User: The target is an ArsR family transcriptional regulator from a Candidatus Woesearchaeota archaeon, possibly just one domain, and the binder is a nanobody.

Target sequence: MPKIGEKKIKKIKEEVLALLYDSPMNPLFTSKIADEIIRDEEFTLKILKELYTDGLINEIKTNQTGREFLARRKWTLKPTVYAQYKQLINH

Starting nanobody: QVQLVESGGGLVQAGGSLRLSCAASERTSSIYESGWFRQAPGKEREFVAAISRGGSETDYADSVKGRFTISRDNNKNTISLQMNSLKPEDTAVYYCAALTDPEYDDSEDYYDHWGQGTQVTVSS

The predicted pose of the binder on its target:
């Protein structure tokens, strides 16, 4: 995929945030997010790291029993971002 | 069914390098995570390195960080381990492993396919 413009990047980020909003209790692997937004994993991971740096999402490195994933990571909205998003959708 | 075959093992002097390859019988796009493990005589199998389907999510055991690099080659359906600055304590049978269930996240023994192993011997 060649260079994607800033406007399109912003729309893709909004798609990722909406996807994570719809899965609030079940963090998603990078591969699942990539498949859902129909983008390759390298590009998707870049988007996710930007959202993480912006303070919008958490990186989940452990499974539900506390053991670390070996390579893969899951992602979820920060709780405060979820609450803000929920208020926007309701009004 | 995914079958994994390792190659590239052998005898090398300390300070030398080897490149291990793991050939998968199916496209690597069906493999959601791959890794290398090793087992020395009388020791338990230990984690060496892992890589995600996309190739950009990786991890390494502390004992190999900076010396080993895991990678994947989409054209050849292979996962490789470049091993540099080898030490006698790296001597082991090296195993390739893969996870084919995209949703599995229980880290205890979660790789569901394993190769037969390739011997790496580092002489001093």
């Amino acid at each position: 995929m060649p260079k994607i413009g800033e406007k399109k990047i912003k729309k893709i980020k909004e798609e990722v945030l909406a996807l994570l909003y719809d899965s609030p209790m079940n963090p998603l692997f990078t591969s699942k997010i990539a498949d859902e937004i129909i983008r390759d994993e390298e590009f998707t991971l870049k988007i996710l790291k930007e959202l993480y740096t912006d303070g919008l999402i958490n990186e989940i490195k452990t499974n539900q029993t506390g053991r670390e994933f070996l390579a893969r990571r899951k992602w979820t909205l920060k709780p405060t971002v979820y609450a803000q998003y929920k208020q926007l959708i309701n009004h | 069914q995914v079958q994994l075959v390792e190659s590239g093992g052998g005898l090398v002097q300390a300070g030398g390098s080897l490149r291990l390859s793991c050939a998968a019988s199916e496209r690597t796009s069906s493999i959601y995570e791959s890794g290398w493990f090793r087992q020395a005589p009388g020791k338990e199998r230990e984690f060496v390195a892992a890589i995600s389907r996309g190739g950009s999510e990786t991890d390494y055991a502390d004992s190999v960080k900076g010396r080993f690099t895991i990678s994947r080659d989409n054209n050849k359906n292979t996962i490789s381990l470049q091993m540099n600055s080898l030490k006698p304590e790296d001597t082991a049978v090296y195993y390739c492993a893969a996870l084919t269930d995209p949703e599995y996240d229980d880290s205890e023994d979660y790789y569901d396919h394993w190769g037969q192993g390739t011997q790496v011997t580092v002489s001093s």

How does this design sit?

Advisor: All structures and outcomes here are computed, and none has been checked by experiment. Numbering is sequential along each chain.

The nanobody gathers around a target loop: its Phe47, Ala50, Tyr110 and Tyr111 lie against Leu70, while Glu33 in CDR1 forms a salt bridge with Arg72. Arg53 in CDR2 pairs with the target's helical Asp35 and Glu41, and Asp105 in CDR3 with its Lys74.

User: Does mutating the binder's tyrosine 110 to asparagine leave binding unchanged?

Advisor: Yes, predicted binding is about the same. This CDR3 position trades packing on the target's Leu70 for hydrogen bonds to Asn63 and the Glu68 backbone, plus contact with Phe69. The pose shifts, and gains and losses elsewhere seem to cancel. The starting design remains the parent sequence.

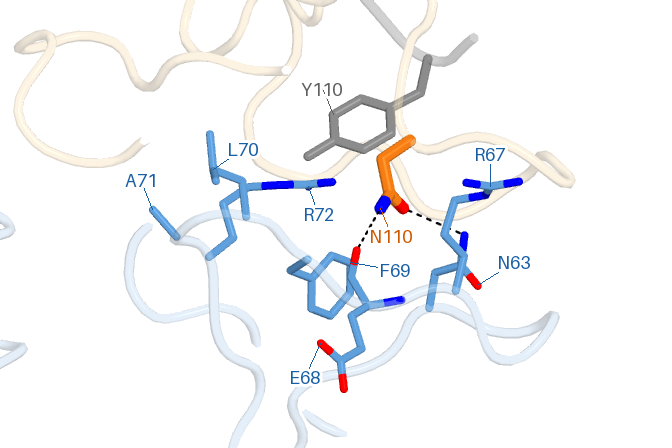
Tyrosine 110 to asparagine near target Asn63 and Arg67 through Arg72, with the old side chain gray, the new one orange and target residues blue. In every panel, a dashed line is a polar contact in that particular model; the description keeps to bonds found in a majority of the models.

User: Is binding diminished in the serine 52 to asparagine mutant?

Advisor: No, it is predicted to improve. Serine in CDR2 only grazes the target, whereas the larger asparagine rests on its Ala71. The binder's Glu57 also leaves the like-charged target Glu41 and pairs with Arg73, which may help. This mutant becomes the parent sequence.

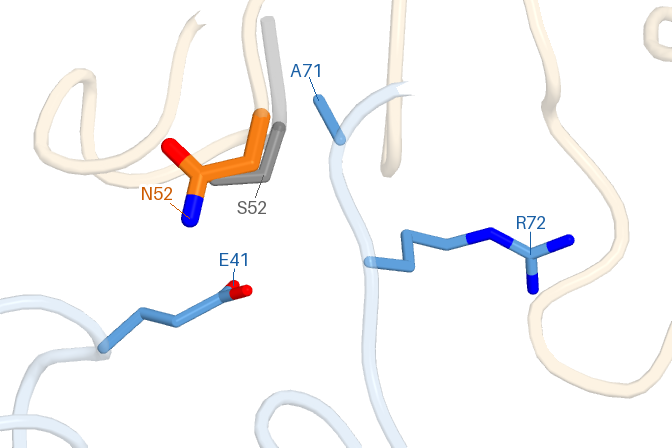
Serine 52 to asparagine, with target Glu41, Ala71 and Arg72.

User: Could you help me understand how aspartate 59 to asparagine affects recognition?

Advisor: Modelled recognition improves. Aspartate, also in CDR2, hardly reaches the target's Leu70, but asparagine hydrogen-bonds to that residue's backbone. The amide can donate a hydrogen bond where a carboxylate cannot, which probably explains the gain. The mutation is carried forward.

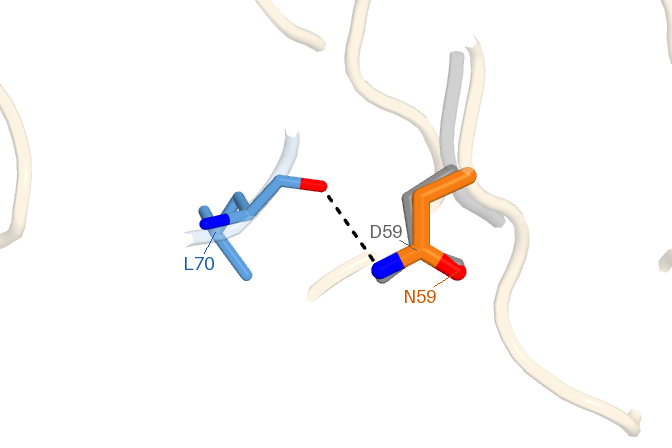
Aspartate 59 to asparagine beside target Leu70.

User: Tell me whether tyrosine 104 to alanine binds better or worse than the parent sequence.

Advisor: Better, by prediction. This CDR3 residue bonds to the target's Arg72 through its backbone, which alanine does equally, so the ring appears dispensable. A few polar contacts elsewhere disappear, and the contacts don't explain the improvement. Ala104 joins the parent sequence.

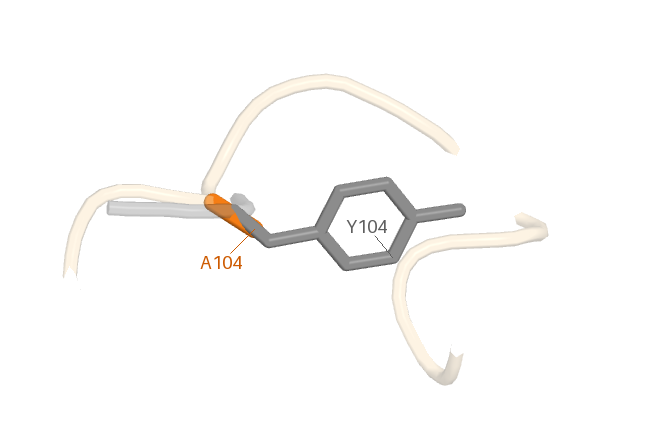
Tyrosine 104 to alanine, with no target residue near enough to be drawn.

User: Is it true that tyrosine 32 to arginine would leave binding unaffected?

Advisor: No, predicted binding drops sharply. In CDR1, tyrosine lies against the target's helical Ser31, and arginine exchanges that for a salt bridge with Asp35. The ring's packing may be worth more than an extra charge pair. Tyrosine stays.

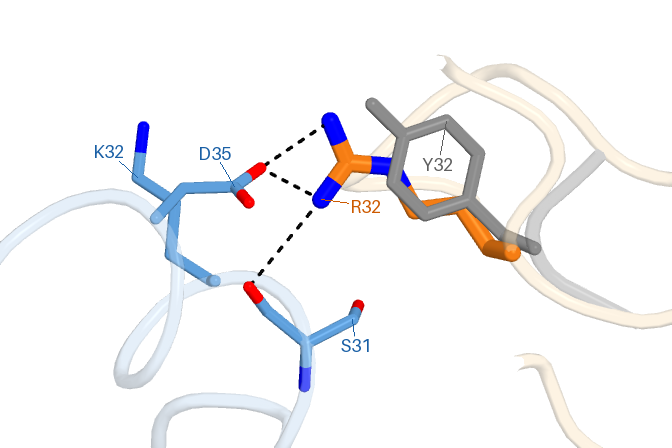
Tyrosine 32 to arginine, with target Ser31, Lys32 and Asp35.

User: Briefly: glutamate 33 to isoleucine and binding?

Advisor: It badly impairs predicted binding. Isoleucine still touches the target's Ala71 and Arg72, but loses glutamate's salt bridge to Arg72, hydrogen bond to the Ala71 backbone and contact with Leu70. Hydrocarbon apparently cannot replace this polar anchor, so the mutation is dropped.

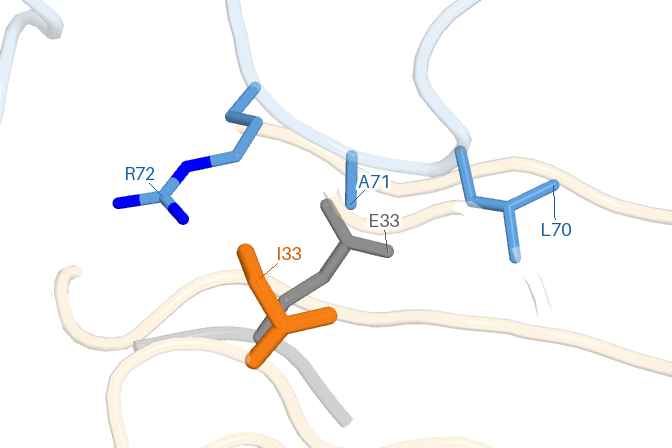
Glutamate 33 to isoleucine against target Leu70, Ala71 and Arg72.

User: Does leucine 99 to isoleucine leave binding unchanged?

Advisor: No, computed binding goes down. In the parent sequence, this CDR3 leucine leans on the target's Arg72, which isoleucine scarcely reaches. The two are the same size, so branching nearer the backbone is the likely problem. Leucine is retained.

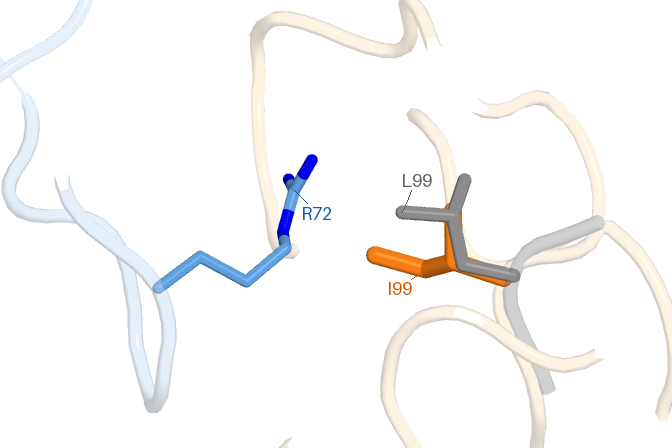
Leucine 99 to isoleucine beside target Arg72.

User: Is binding diminished in the asparagine 59 to leucine mutant?

Advisor: Yes, the prediction is weaker. Leucine packs against the target's Leu70 but cannot hydrogen-bond to its backbone. Together with the aspartate result, this suggests the position wants a hydrogen-bond donor. Asparagine stays.

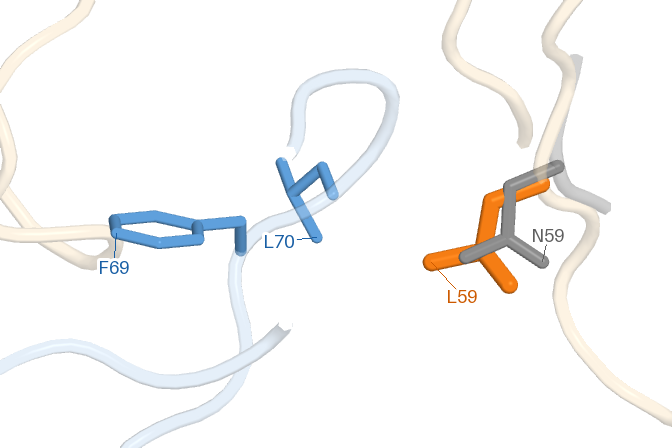
Asparagine 59 to leucine, with target Phe69 and Leu70.

User: What does serine 107 to proline do to recognition?

Advisor: Recognition is predicted to improve. By now this CDR3 serine has no stable hold on the target, whereas proline nestles against Arg67, Glu68 and Leu70. The binder's neighboring Asp106 also gains a salt bridge with Arg67. Proline may both fill space and stiffen the loop, and it enters the parent sequence.

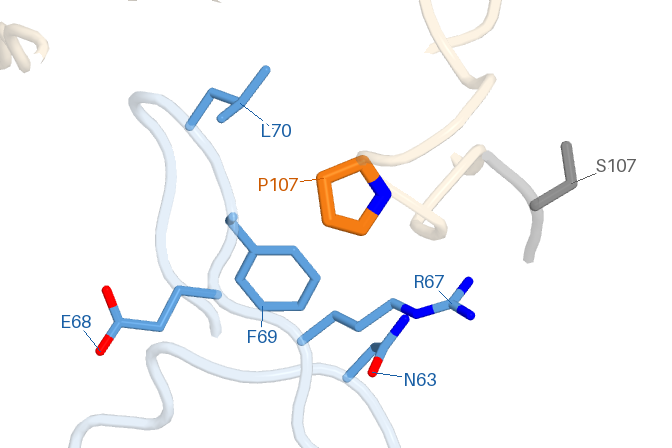
Serine 107 to proline, with the old binder laid onto the new pose, near target Asn63 and Arg67 through Leu70.

User: Does tyrosine 32 to phenylalanine leave binding better or worse?

Advisor: Neither; modelled binding looks about equal. Both rings rest on the target's Ser31, so the hydroxyl seems unnecessary, and the earlier failure of arginine fits a preference for a ring. The parent sequence keeps tyrosine.

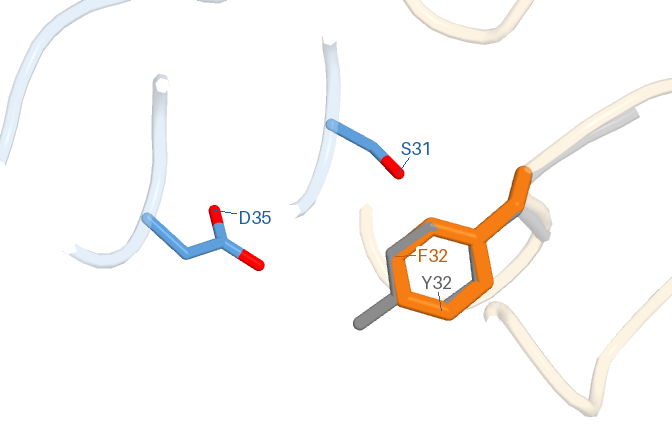
Tyrosine 32 to phenylalanine, with target Ser31 and Asp35.

User: Is it true that leucine 99 to tryptophan would leave binding unaffected?

Advisor: No, it is expected to fall a long way. Tryptophan keeps contact with the target's Arg72 and adds Phe29 and Phe69, but the binder's Pro102 and Ala104 lose their backbone hydrogen bonds to Arg72. The bulky ring probably disturbs that arrangement, and it is not adopted.

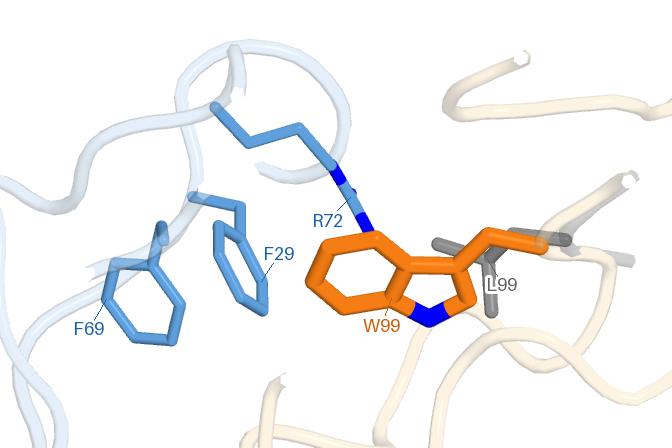
Leucine 99 to tryptophan among target Phe29, Phe69 and Arg72.

User: Briefly: proline 102 to tyrosine and binding?

Advisor: Predicted binding is severely impaired. Tyrosine preserves this CDR3 position's backbone bond to the target's Arg72, touches Phe29 and Ser31, and bonds to the Lys32 backbone. However, the pose shifts and the binder's Glu33 loses its grip on Arg72, salt bridge included. That plausibly outweighs the gains, so proline remains.

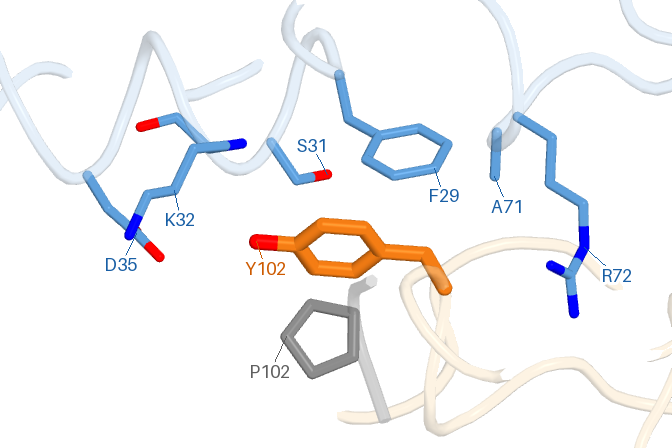
Proline 102 to tyrosine, with target Phe29, Ser31, Lys32 and Arg72 among the residues drawn.

User: Does asparagine 52 to valine leave binding unchanged?

Advisor: Yes, essentially unchanged in the prediction. Valine sits on the target's Ala71 as asparagine does and also touches Arg72, while the binder's Arg53 stops packing on Glu41. Filling a little more space than serine seems to matter more than polarity. The parent sequence stands.

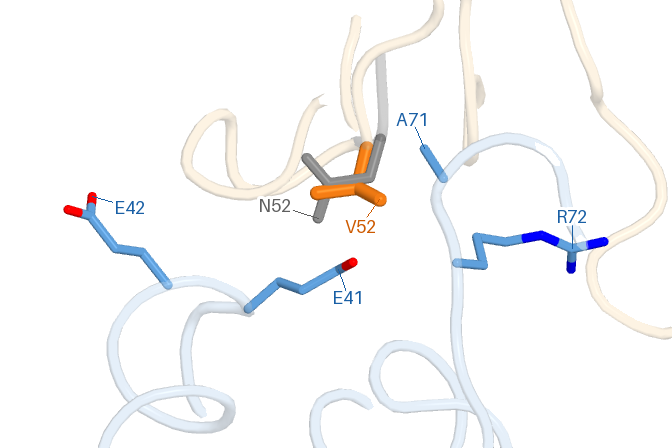
Asparagine 52 to valine, with target Glu41, Glu42, Ala71 and Arg72.

User: Is binding diminished in the leucine 99 to valine mutant?

Advisor: Yes, the prediction is far poorer. The mutant has no reliable modelled pose, so its contacts can't be interpreted. Valine is shorter and branches like isoleucine, so it may fail to support the target's Arg72. Leucine, which stays, seems to fit more exactly than any of these replacements.

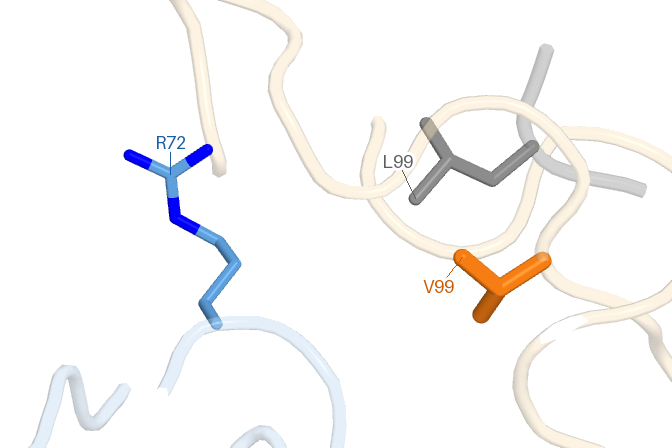
Leucine 99 to valine near target Arg72.

User: How does arginine 53 to phenylalanine affect recognition?

Advisor: Computed recognition suffers. Arginine in CDR2 forms salt bridges with the target's Asp35 and Glu41, while phenylalanine merely brushes Glu41. An uncharged ring is presumably a poor partner for this acidic patch, so arginine is kept.

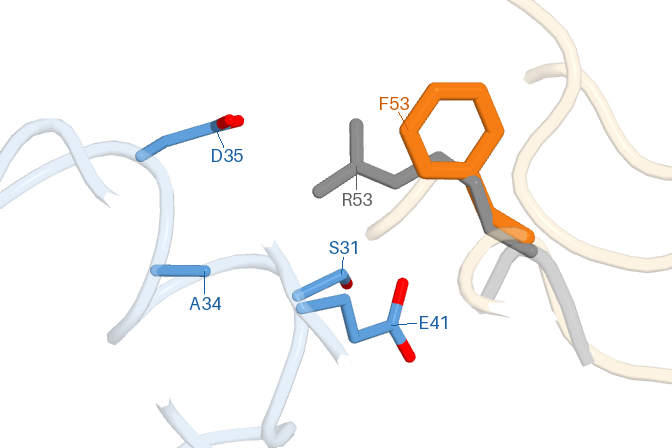
Arginine 53 to phenylalanine, with target Ser31, Ala34, Asp35 and Glu41.

User: Tell me whether proline 107 to aspartate binds better or worse than the parent sequence.

Advisor: Worse, as predicted. Aspartate hydrogen-bonds to the target's Asn63 and Thr65 and pairs with Arg67, but gives up proline's packing on Glu68 and Leu70. The binder's Asp106 loses its own Arg67 salt bridge, so that pairing merely moves. Proline's fit and rigidity seem more valuable, and it stays.

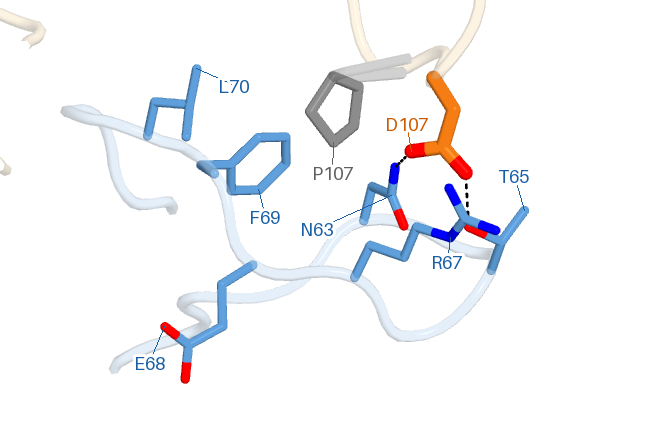
Proline 107 to aspartate, with target Asn63, Thr65 and Arg67 through Leu70.

User: Which design comes out best, and what does this target want?

Advisor: The best combines serine 52 to asparagine, aspartate 59 to asparagine, tyrosine 104 to alanine and serine 107 to proline. Its predicted binding is far better than the starting design's, with a confidently modelled interface.

Final nanobody: QVQLVESGGGLVQAGGSLRLSCAASERTSSIYESGWFRQAPGKEREFVAAINRGGSETNYADSVKGRFTISRDNNKNTISLQMNSLKPEDTAVYYCAALTDPEADDPEDYYDHWGQGTQVTVSS

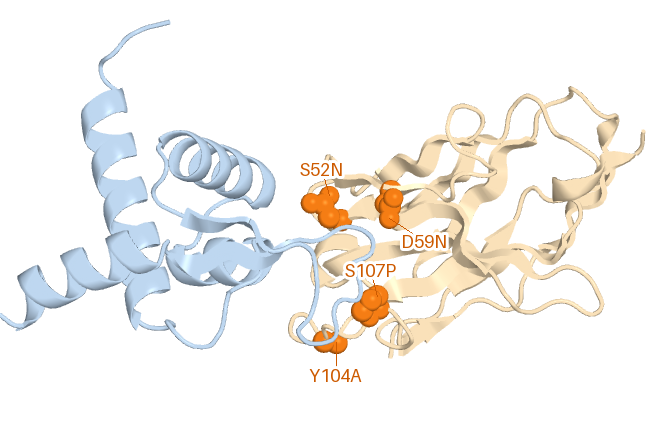
The whole final complex, with the target pale blue, the binder pale orange and side chains that differ from the start as orange spheres.

The predictions favor a close fit around the target loop from Arg67 to Arg72. The target's Arg72 is best held by glutamate at binder position 33, leucine at 99 and the backbone at 102 and 104, where proline and alanine serve well. Around the target's Leu70, they favor a hydrogen-bond donor at binder position 59 and proline at 107. Asparagine or valine at 52 covers the target's Ala71. On the helical side, they favor an aromatic ring at 32 against Ser31 and a positive charge at 53 facing Asp35 and Glu41.

They disfavor hydrophobic replacements for the binder's Glu33, Arg53 and Asn59, large rings at 99 or 102, and isoleucine or valine at 99. New charges at 32 or 107 also fare poorly: in these models, an added contact is a bad bargain when it displaces a well-fitting one.